Researcher: The site centres on a serine near the end of a helix in YhbY, a bacterial RNA-binding protein involved in ribosome assembly. Our binder is a nanobody, and both chains are numbered sequentially.

The target: MKLNPSSLSSKQVKHLRALAHSIKPLLLVGKNGLTETFIQQTQKTLEDHELVKVKIIPTSSEVIKDVAEVLEKSVPCHIAQKIGKTIVIYNQREKDPVIVLPK

The starting nanobody: EVQLQESGGGLVQAGGSLRLSCAASGSKLLIYAAGWYRQAPGKQREVVAVISFVGKTEYVDSVKGRFTISRDNAKNTVYLQMNSLKPEDTAVYYCNVFLVRGGILDEWGKGTLVTVSS

The two are predicted to dock like this:
Amino acid sequence: MKLNPSSLSSKQVKHLRALAHSIKPLLLVGKNGLTETFIQQTQKTLEDHELVKVKIIPTSSEVIKDVAEVLEKSVPCHIAQKIGKTIVIYNQREKDPVIVLPK
Amino acid sequence: EVQLQESGGGLVQAGGSLRLSCAASGSKLLIYAAGWYRQAPGKQREVVAVISFVGKTEYVDSVKGRFTISRDNAKNTVYLQMNSLKPEDTAVYYCNVFLVRGGILDEWGKGTLVTVSS
């Protein structure tokens, strides 16, 4: 049983990665890590923007794989990209979705 | 070390209710996601309910409307309220939690027996 009932296809993931190339990180993982407040902020940011870039800043001891898995399961959300210290996350907005995914 | 303490199981008549609790021991732990699973004799373990950190839930169809998963993040405790119990709900119920402590940890409780008599 999954809290995120549908997976993204390869075409959809590539589309999201292309869109994410030019966006700035709106969420930063700092020395305090993956706090309750951070998870709640992540949910709200995804509701506002659908596609969000998360950056793990140098003062953080968090490992990108752990951060991605925590976000995927806890918010929950889709992981479109993991590269360096950056994670691209996505949720389609229930009301007034903006991003159109390819079929 | 993280340990899970399950409680609330027992013998109940059909139509009755039970509330299971699963408390994670340890300071400064966050349960990022959790679930309840059950295993009846001779059957495979099946998922019953799952809950995210933000409170999003999913249920197996056979318990929808009767069971409610919930969590208290301050207490690191996960609950399963089981109403309108049926003999087919008889099983050992296991708590599962997802957390991060030096790496990814999927922790399981030891199980609590629920017996529903007809």

How do they meet?

Modeller: That serine is the target's S74, which the binder approaches with CDR1 and CDR2, while CDR3 lies along the same helix. Every structure and outcome here is computed, not measured. Each round compares an edit with the incumbent, the best design so far.

Researcher: Is the binder edit S52N predicted to strengthen or weaken binding?

Modeller: To weaken it greatly. S52, in CDR2, hydrogen-bonds to the backbone of the target's S74. With asparagine, the complex can no longer be modelled reliably. Asparagine can form hydrogen bonds too, so its extra bulk may be the trouble.

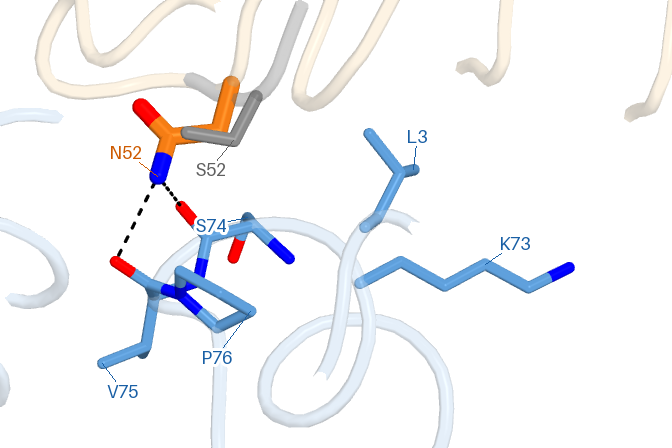
S52N near the target's K73, S74 and V75, with the old side chain gray, the new one orange and target residues blue. Here and below, any dashes link polar atoms that lie close in one sampled model; a bond that most other predictions lack is treated as absent in the text.

Researcher: What happens to binding with F53N?

Modeller: It likely drops sharply. F53, also in CDR2, rests against the target's E36, I39 and S74, and its backbone hydrogen-bonds to that of S74. The variant has no dependable placement. A small polar amide is presumably poor cover for the hydrophobic I39.

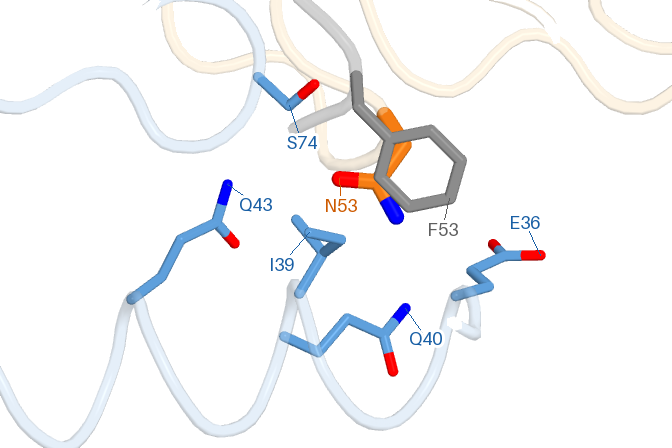
F53N with the target's E36, I39 and S74.

Researcher: Does S52W favour binding or disfavour it?

Modeller: The prediction strongly disfavours it. Serine's hydrogen bond to the target's S74 gives way to an unresolved binding mode. Both a polar and an aromatic replacement fare badly, which suggests little room beside the target's backbone.

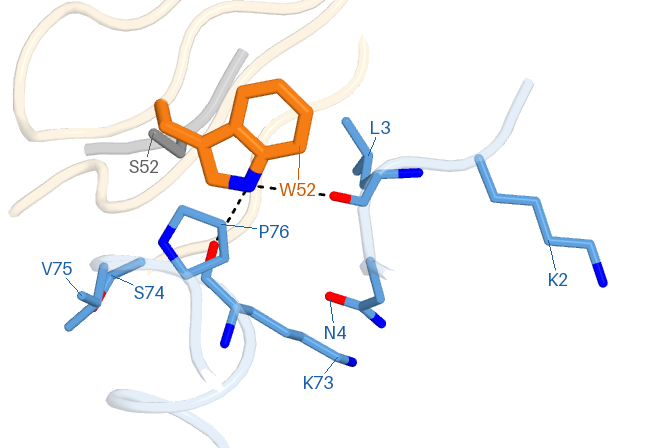
S52W with the target's L3, S74 and P76.

Researcher: Is binding preserved, improved or reduced following K56D?

Modeller: Much reduced, in the model. K56 of CDR2 lies against the target's P76, and with aspartate no convincing complex emerges. Lysine's long hydrocarbon stem may suit the proline ring, but length and charge change together, so either could matter.

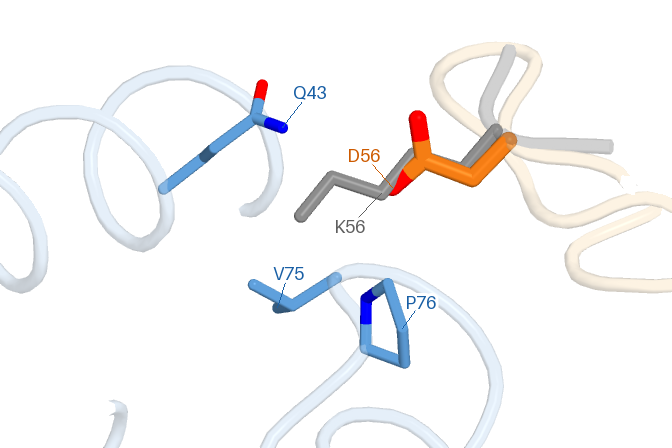
K56D with the target's Q43, V75 and P76.

Researcher: Should we expect F98V to strengthen or weaken binding?

Modeller: To weaken it. F98, in CDR3, spreads over the target's E69, V70 and K73, whereas valine only grazes K73. The binder's D106 also comes near the target's E69, bringing negative charges together. Lost coverage and repulsion could both contribute.

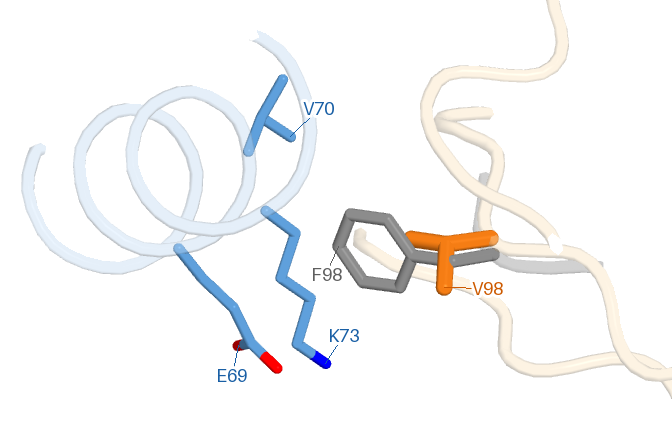
F98V with the target's E69, V70 and K73.

Researcher: What does L30A do to binding?

Modeller: It likely falls a long way. L30, in CDR1, only brushes the target's L34 and E36, yet alanine leaves the docking uncertain. Such light contact doesn't explain the loss; perhaps leucine helps shape the loop.

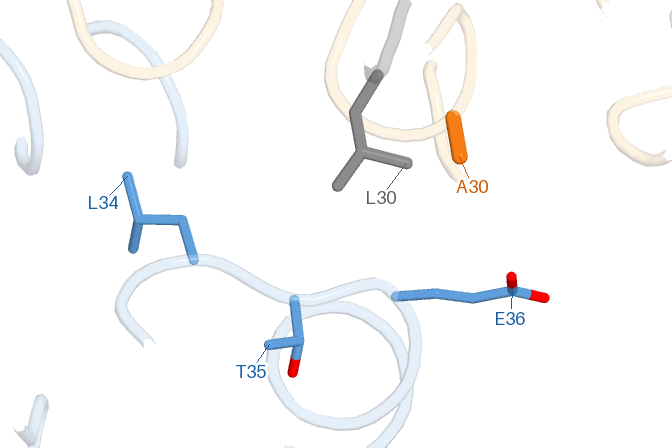
L30A, with the variant laid onto the earlier design's pose, near the target's L34, T35 and E36.

Researcher: Does L105Y favour binding or disfavour it?

Modeller: Neither, the prediction suggests. At this CDR3 position, neither leucine nor tyrosine keeps any lasting contact with the target, so the new ring has no evident partner. The starting design remains the incumbent.

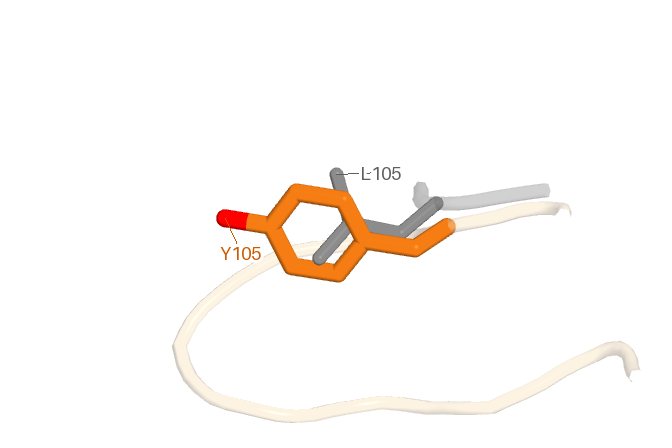
L105Y, with no target residue close enough to be drawn.

Researcher: Is binding preserved, improved or reduced after I104Y?

Modeller: Greatly improved, by prediction. I104, in CDR3, sits against the target's D66 and E69. Tyrosine keeps D66, trades E69 for V70, and hydrogen-bonds to E62. Its ring plausibly covers the hydrophobic valine while its hydroxyl reaches an acid that isoleucine cannot engage. This variant becomes the incumbent.

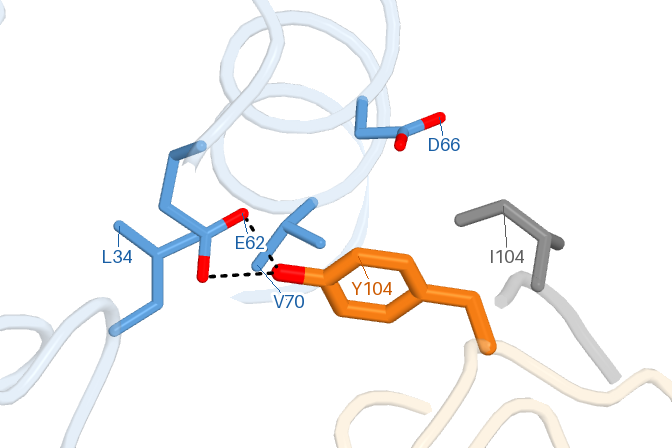
I104Y, with the old binder laid onto the new pose, near the target's E62, D66 and V70.

Researcher: Is Y59F predicted to strengthen or weaken binding?

Modeller: Neither; predicted binding stays about level. Y59, in CDR2, just skims the target's M1, and phenylalanine makes no persistent contact. The binder's Y104 adds packing against the target's E62, without evident benefit. The hydroxyl at 59 seems dispensable, but the edit isn't kept.

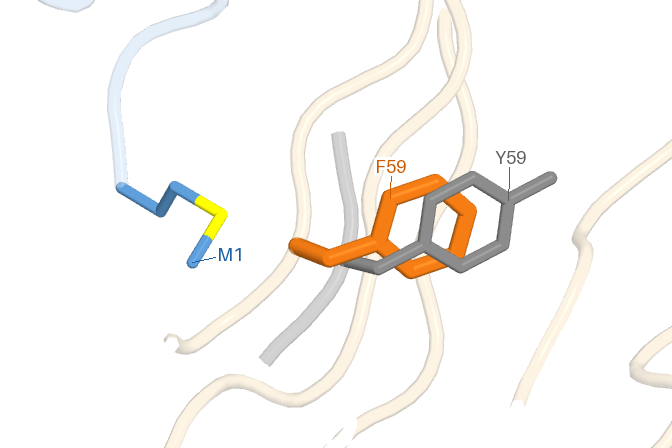
Y59F with the target's M1.

Researcher: What happens to binding in the Y32K variant?

Modeller: It likely drops steeply. Y32, in CDR1, hydrogen-bonds to the backbone of the target's L34 and nestles among L34, I39, V70 and S74. With lysine, the model finds no trustworthy arrangement. A flexible, charged chain probably cannot replace a ring in such hydrophobic surroundings.

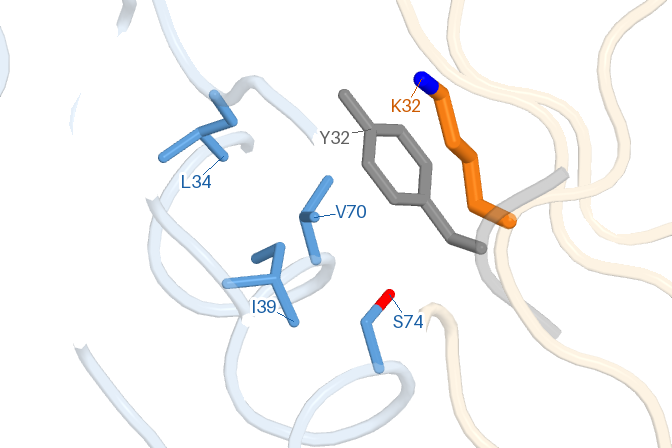
Y32K with the target's L34, I39, V70 and S74.

Researcher: Does L30H favour binding or disfavour it?

Modeller: It is predicted to disfavour it heavily. In the incumbent, L30 leans on the target's E36; with histidine, the nanobody's placement becomes doubtful. Since alanine also fares badly, the position may need leucine's particular shape and hydrophobicity.

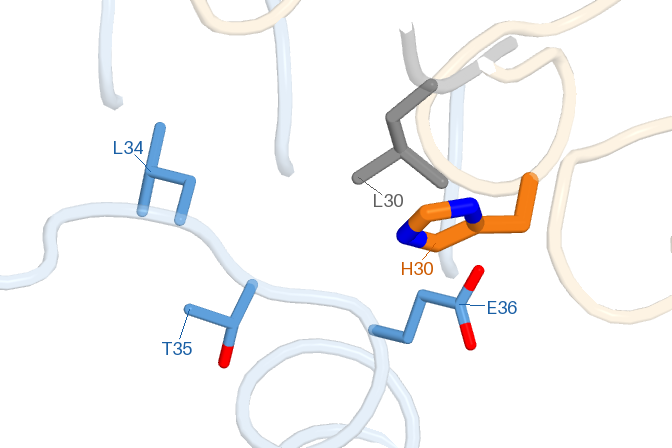
L30H, with the variant laid onto the earlier design's pose, near the target's L34, T35 and E36.

Researcher: Is binding preserved, improved or reduced following R101S?

Modeller: Improved, the model says. Neither arginine nor serine at this CDR3 position stays in touch with the target. Nearby, the binder's Y104 gains packing against the target's E62, but it does that with Y59F too, to no advantage. The contacts therefore don't explain the gain, which might come through the loop's conformation. R101S joins I104Y in the incumbent.

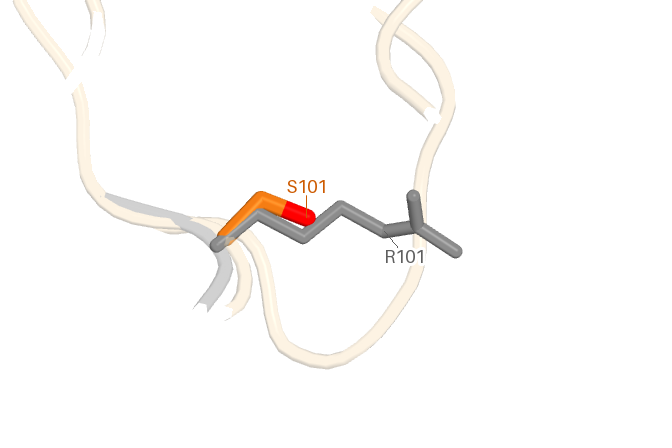
R101S, with no target residue close enough to be drawn.

Researcher: Is S52A expected to strengthen or weaken binding?

Modeller: Neither; expected binding is about the same. In this incumbent, S52 simply rests against the target's S74, without its earlier hydrogen bond, and alanine does likewise. Alongside the asparagine and tryptophan rounds, that suggests small size matters more than the hydroxyl. Serine stays.

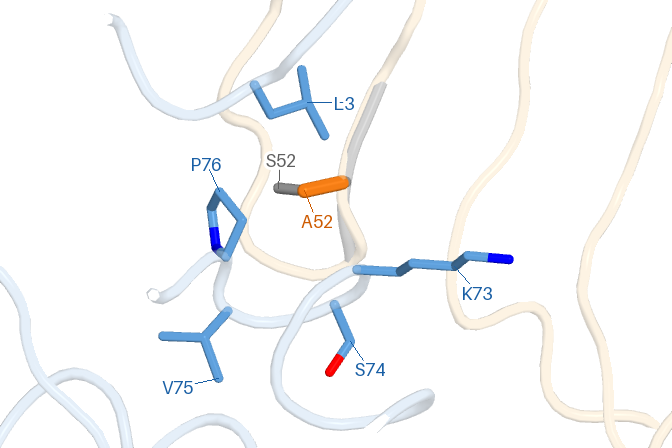
S52A with the target's K73, S74 and V75.

Researcher: What happens to binding with F98Y?

Modeller: It likely stays put. Tyrosine covers the target's E69, V70 and K73 just as phenylalanine does, although the binder's Y104 loses its packing against the target's E62. The shared ring seems to do the work, and the incumbent keeps phenylalanine.

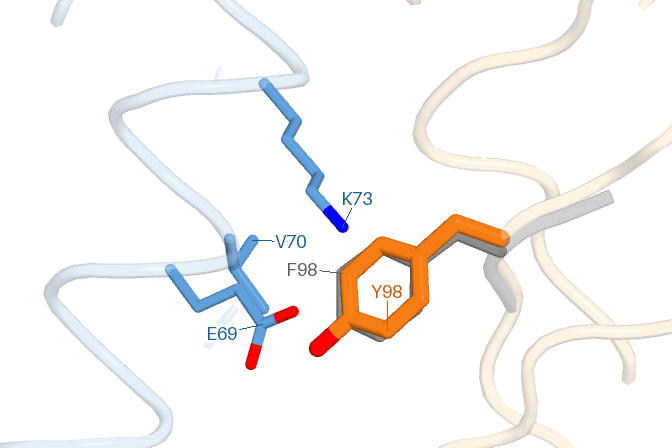
F98Y with the target's E69, V70 and K73.

Researcher: Does Y104V favour binding or disfavour it?

Modeller: It strongly disfavours it in the prediction. Valine retains only the target's D66, giving up V70 and both the hydrogen bond and packing with E62. In CDR1, L30 also loses the target's T35, and Y32 its packing against L34. Like isoleucine, valine appears too short for this spot, and it has no hydroxyl.

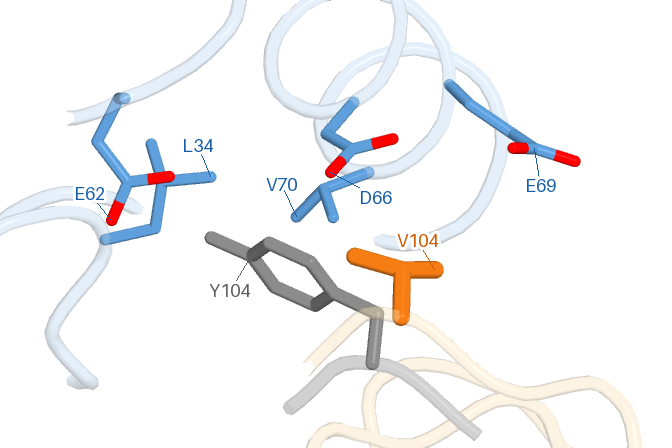
Y104V with the target's E62, D66 and V70.

Researcher: Is binding preserved, improved or reduced after F53L?

Modeller: Predicted to be improved. Leucine keeps the target's E36 and I39, and S74 with its backbone hydrogen bond, but lets go of Q40. The binder's V54 picks up Q40 while losing a backbone hydrogen bond to S74, and the binder's framework residue N73 gains a hydrogen bond to the target's E36. Unlike asparagine, leucine stays hydrophobic, and being smaller than phenylalanine, it may let its neighbours settle closer. F53L enters the incumbent.

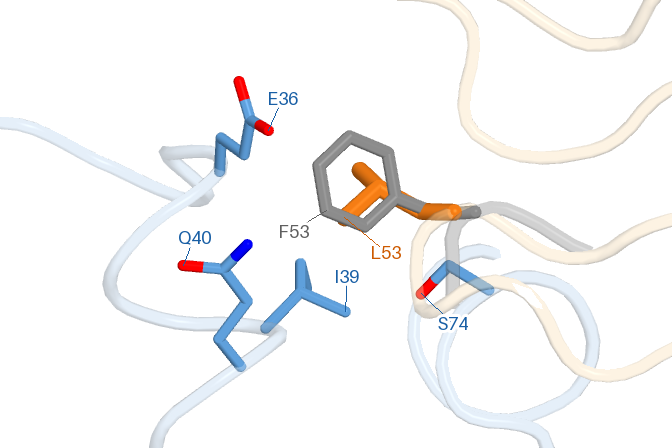
F53L with the target's E36, I39, Q40 and S74.

Researcher: Is Y59L predicted to strengthen or weaken binding?

Modeller: Neither; the prediction hardly moves. Y59 has no regular target contact in this incumbent, and leucine only brushes the target's M1. As with phenylalanine, the position looks peripheral, and tyrosine stays.

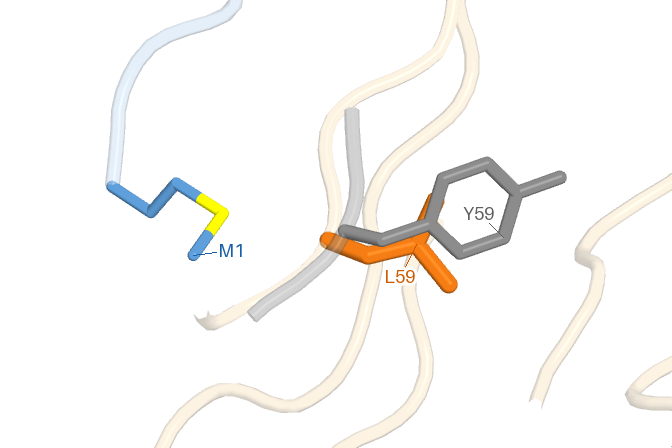
Y59L with the target's M1.

Researcher: What happens to binding with F98W?

Modeller: It likely goes down. Tryptophan meets the same target residues as phenylalanine, E69, V70 and K73, so the contacts alone don't account for it. With valine also worse and tyrosine level, a six-membered ring may simply fit best.

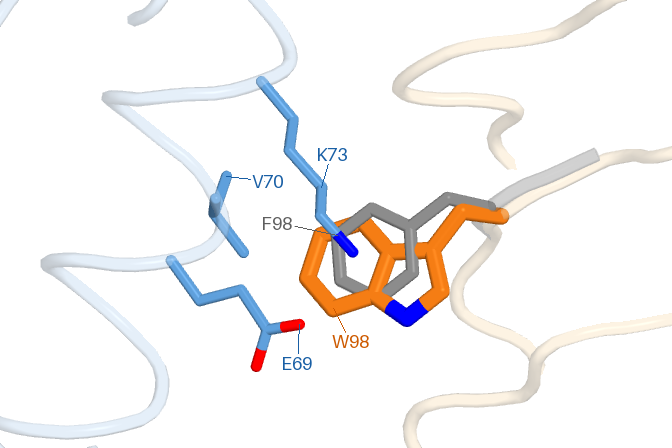
F98W with the target's E69, V70 and K73.

Researcher: Which design comes out best overall?

Modeller: The one carrying F53L+R101S+I104Y. It is predicted to bind far better than the start, with a confidently modelled interface.

Its sequence: EVQLQESGGGLVQAGGSLRLSCAASGSKLLIYAAGWYRQAPGKQREVVAVISLVGKTEYVDSVKGRFTISRDNAKNTVYLQMNSLKPEDTAVYYCNVFLVSGGYLDEWGKGTLVTVSS

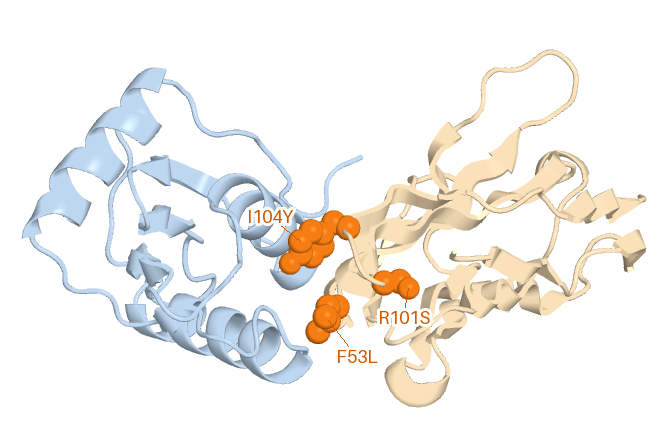
The whole final complex, with the target pale blue, the binder pale orange and the side chains that differ from the start as orange spheres.

Researcher: So what does this target want from a binder?

Modeller: The predictions favour hydrophobic cover over the target's L34, I39 and V70, with hydrogen bonds at the edges. On the binder, that means tyrosine at 32, bonding to the backbone of the target's L34, and tyrosine at 104, spanning from the target's V70 to E62. Position 98 prefers phenylalanine or tyrosine across the target's E69, V70 and K73. Position 53 prefers leucine over phenylalanine against the target's I39, with its backbone bonded to S74, and 52 needs a small serine or alanine beside it. Leucine at 30 and lysine at 56 are worth keeping. Serine does better than arginine at 101, for unclear reasons, while 59 and 105 tolerate the edits tried.

The predictions argue against bulk at 52, lysine at 32, asparagine at 53, aspartate at 56, alanine or histidine at 30, valine or tryptophan at 98, and short branched side chains at 104.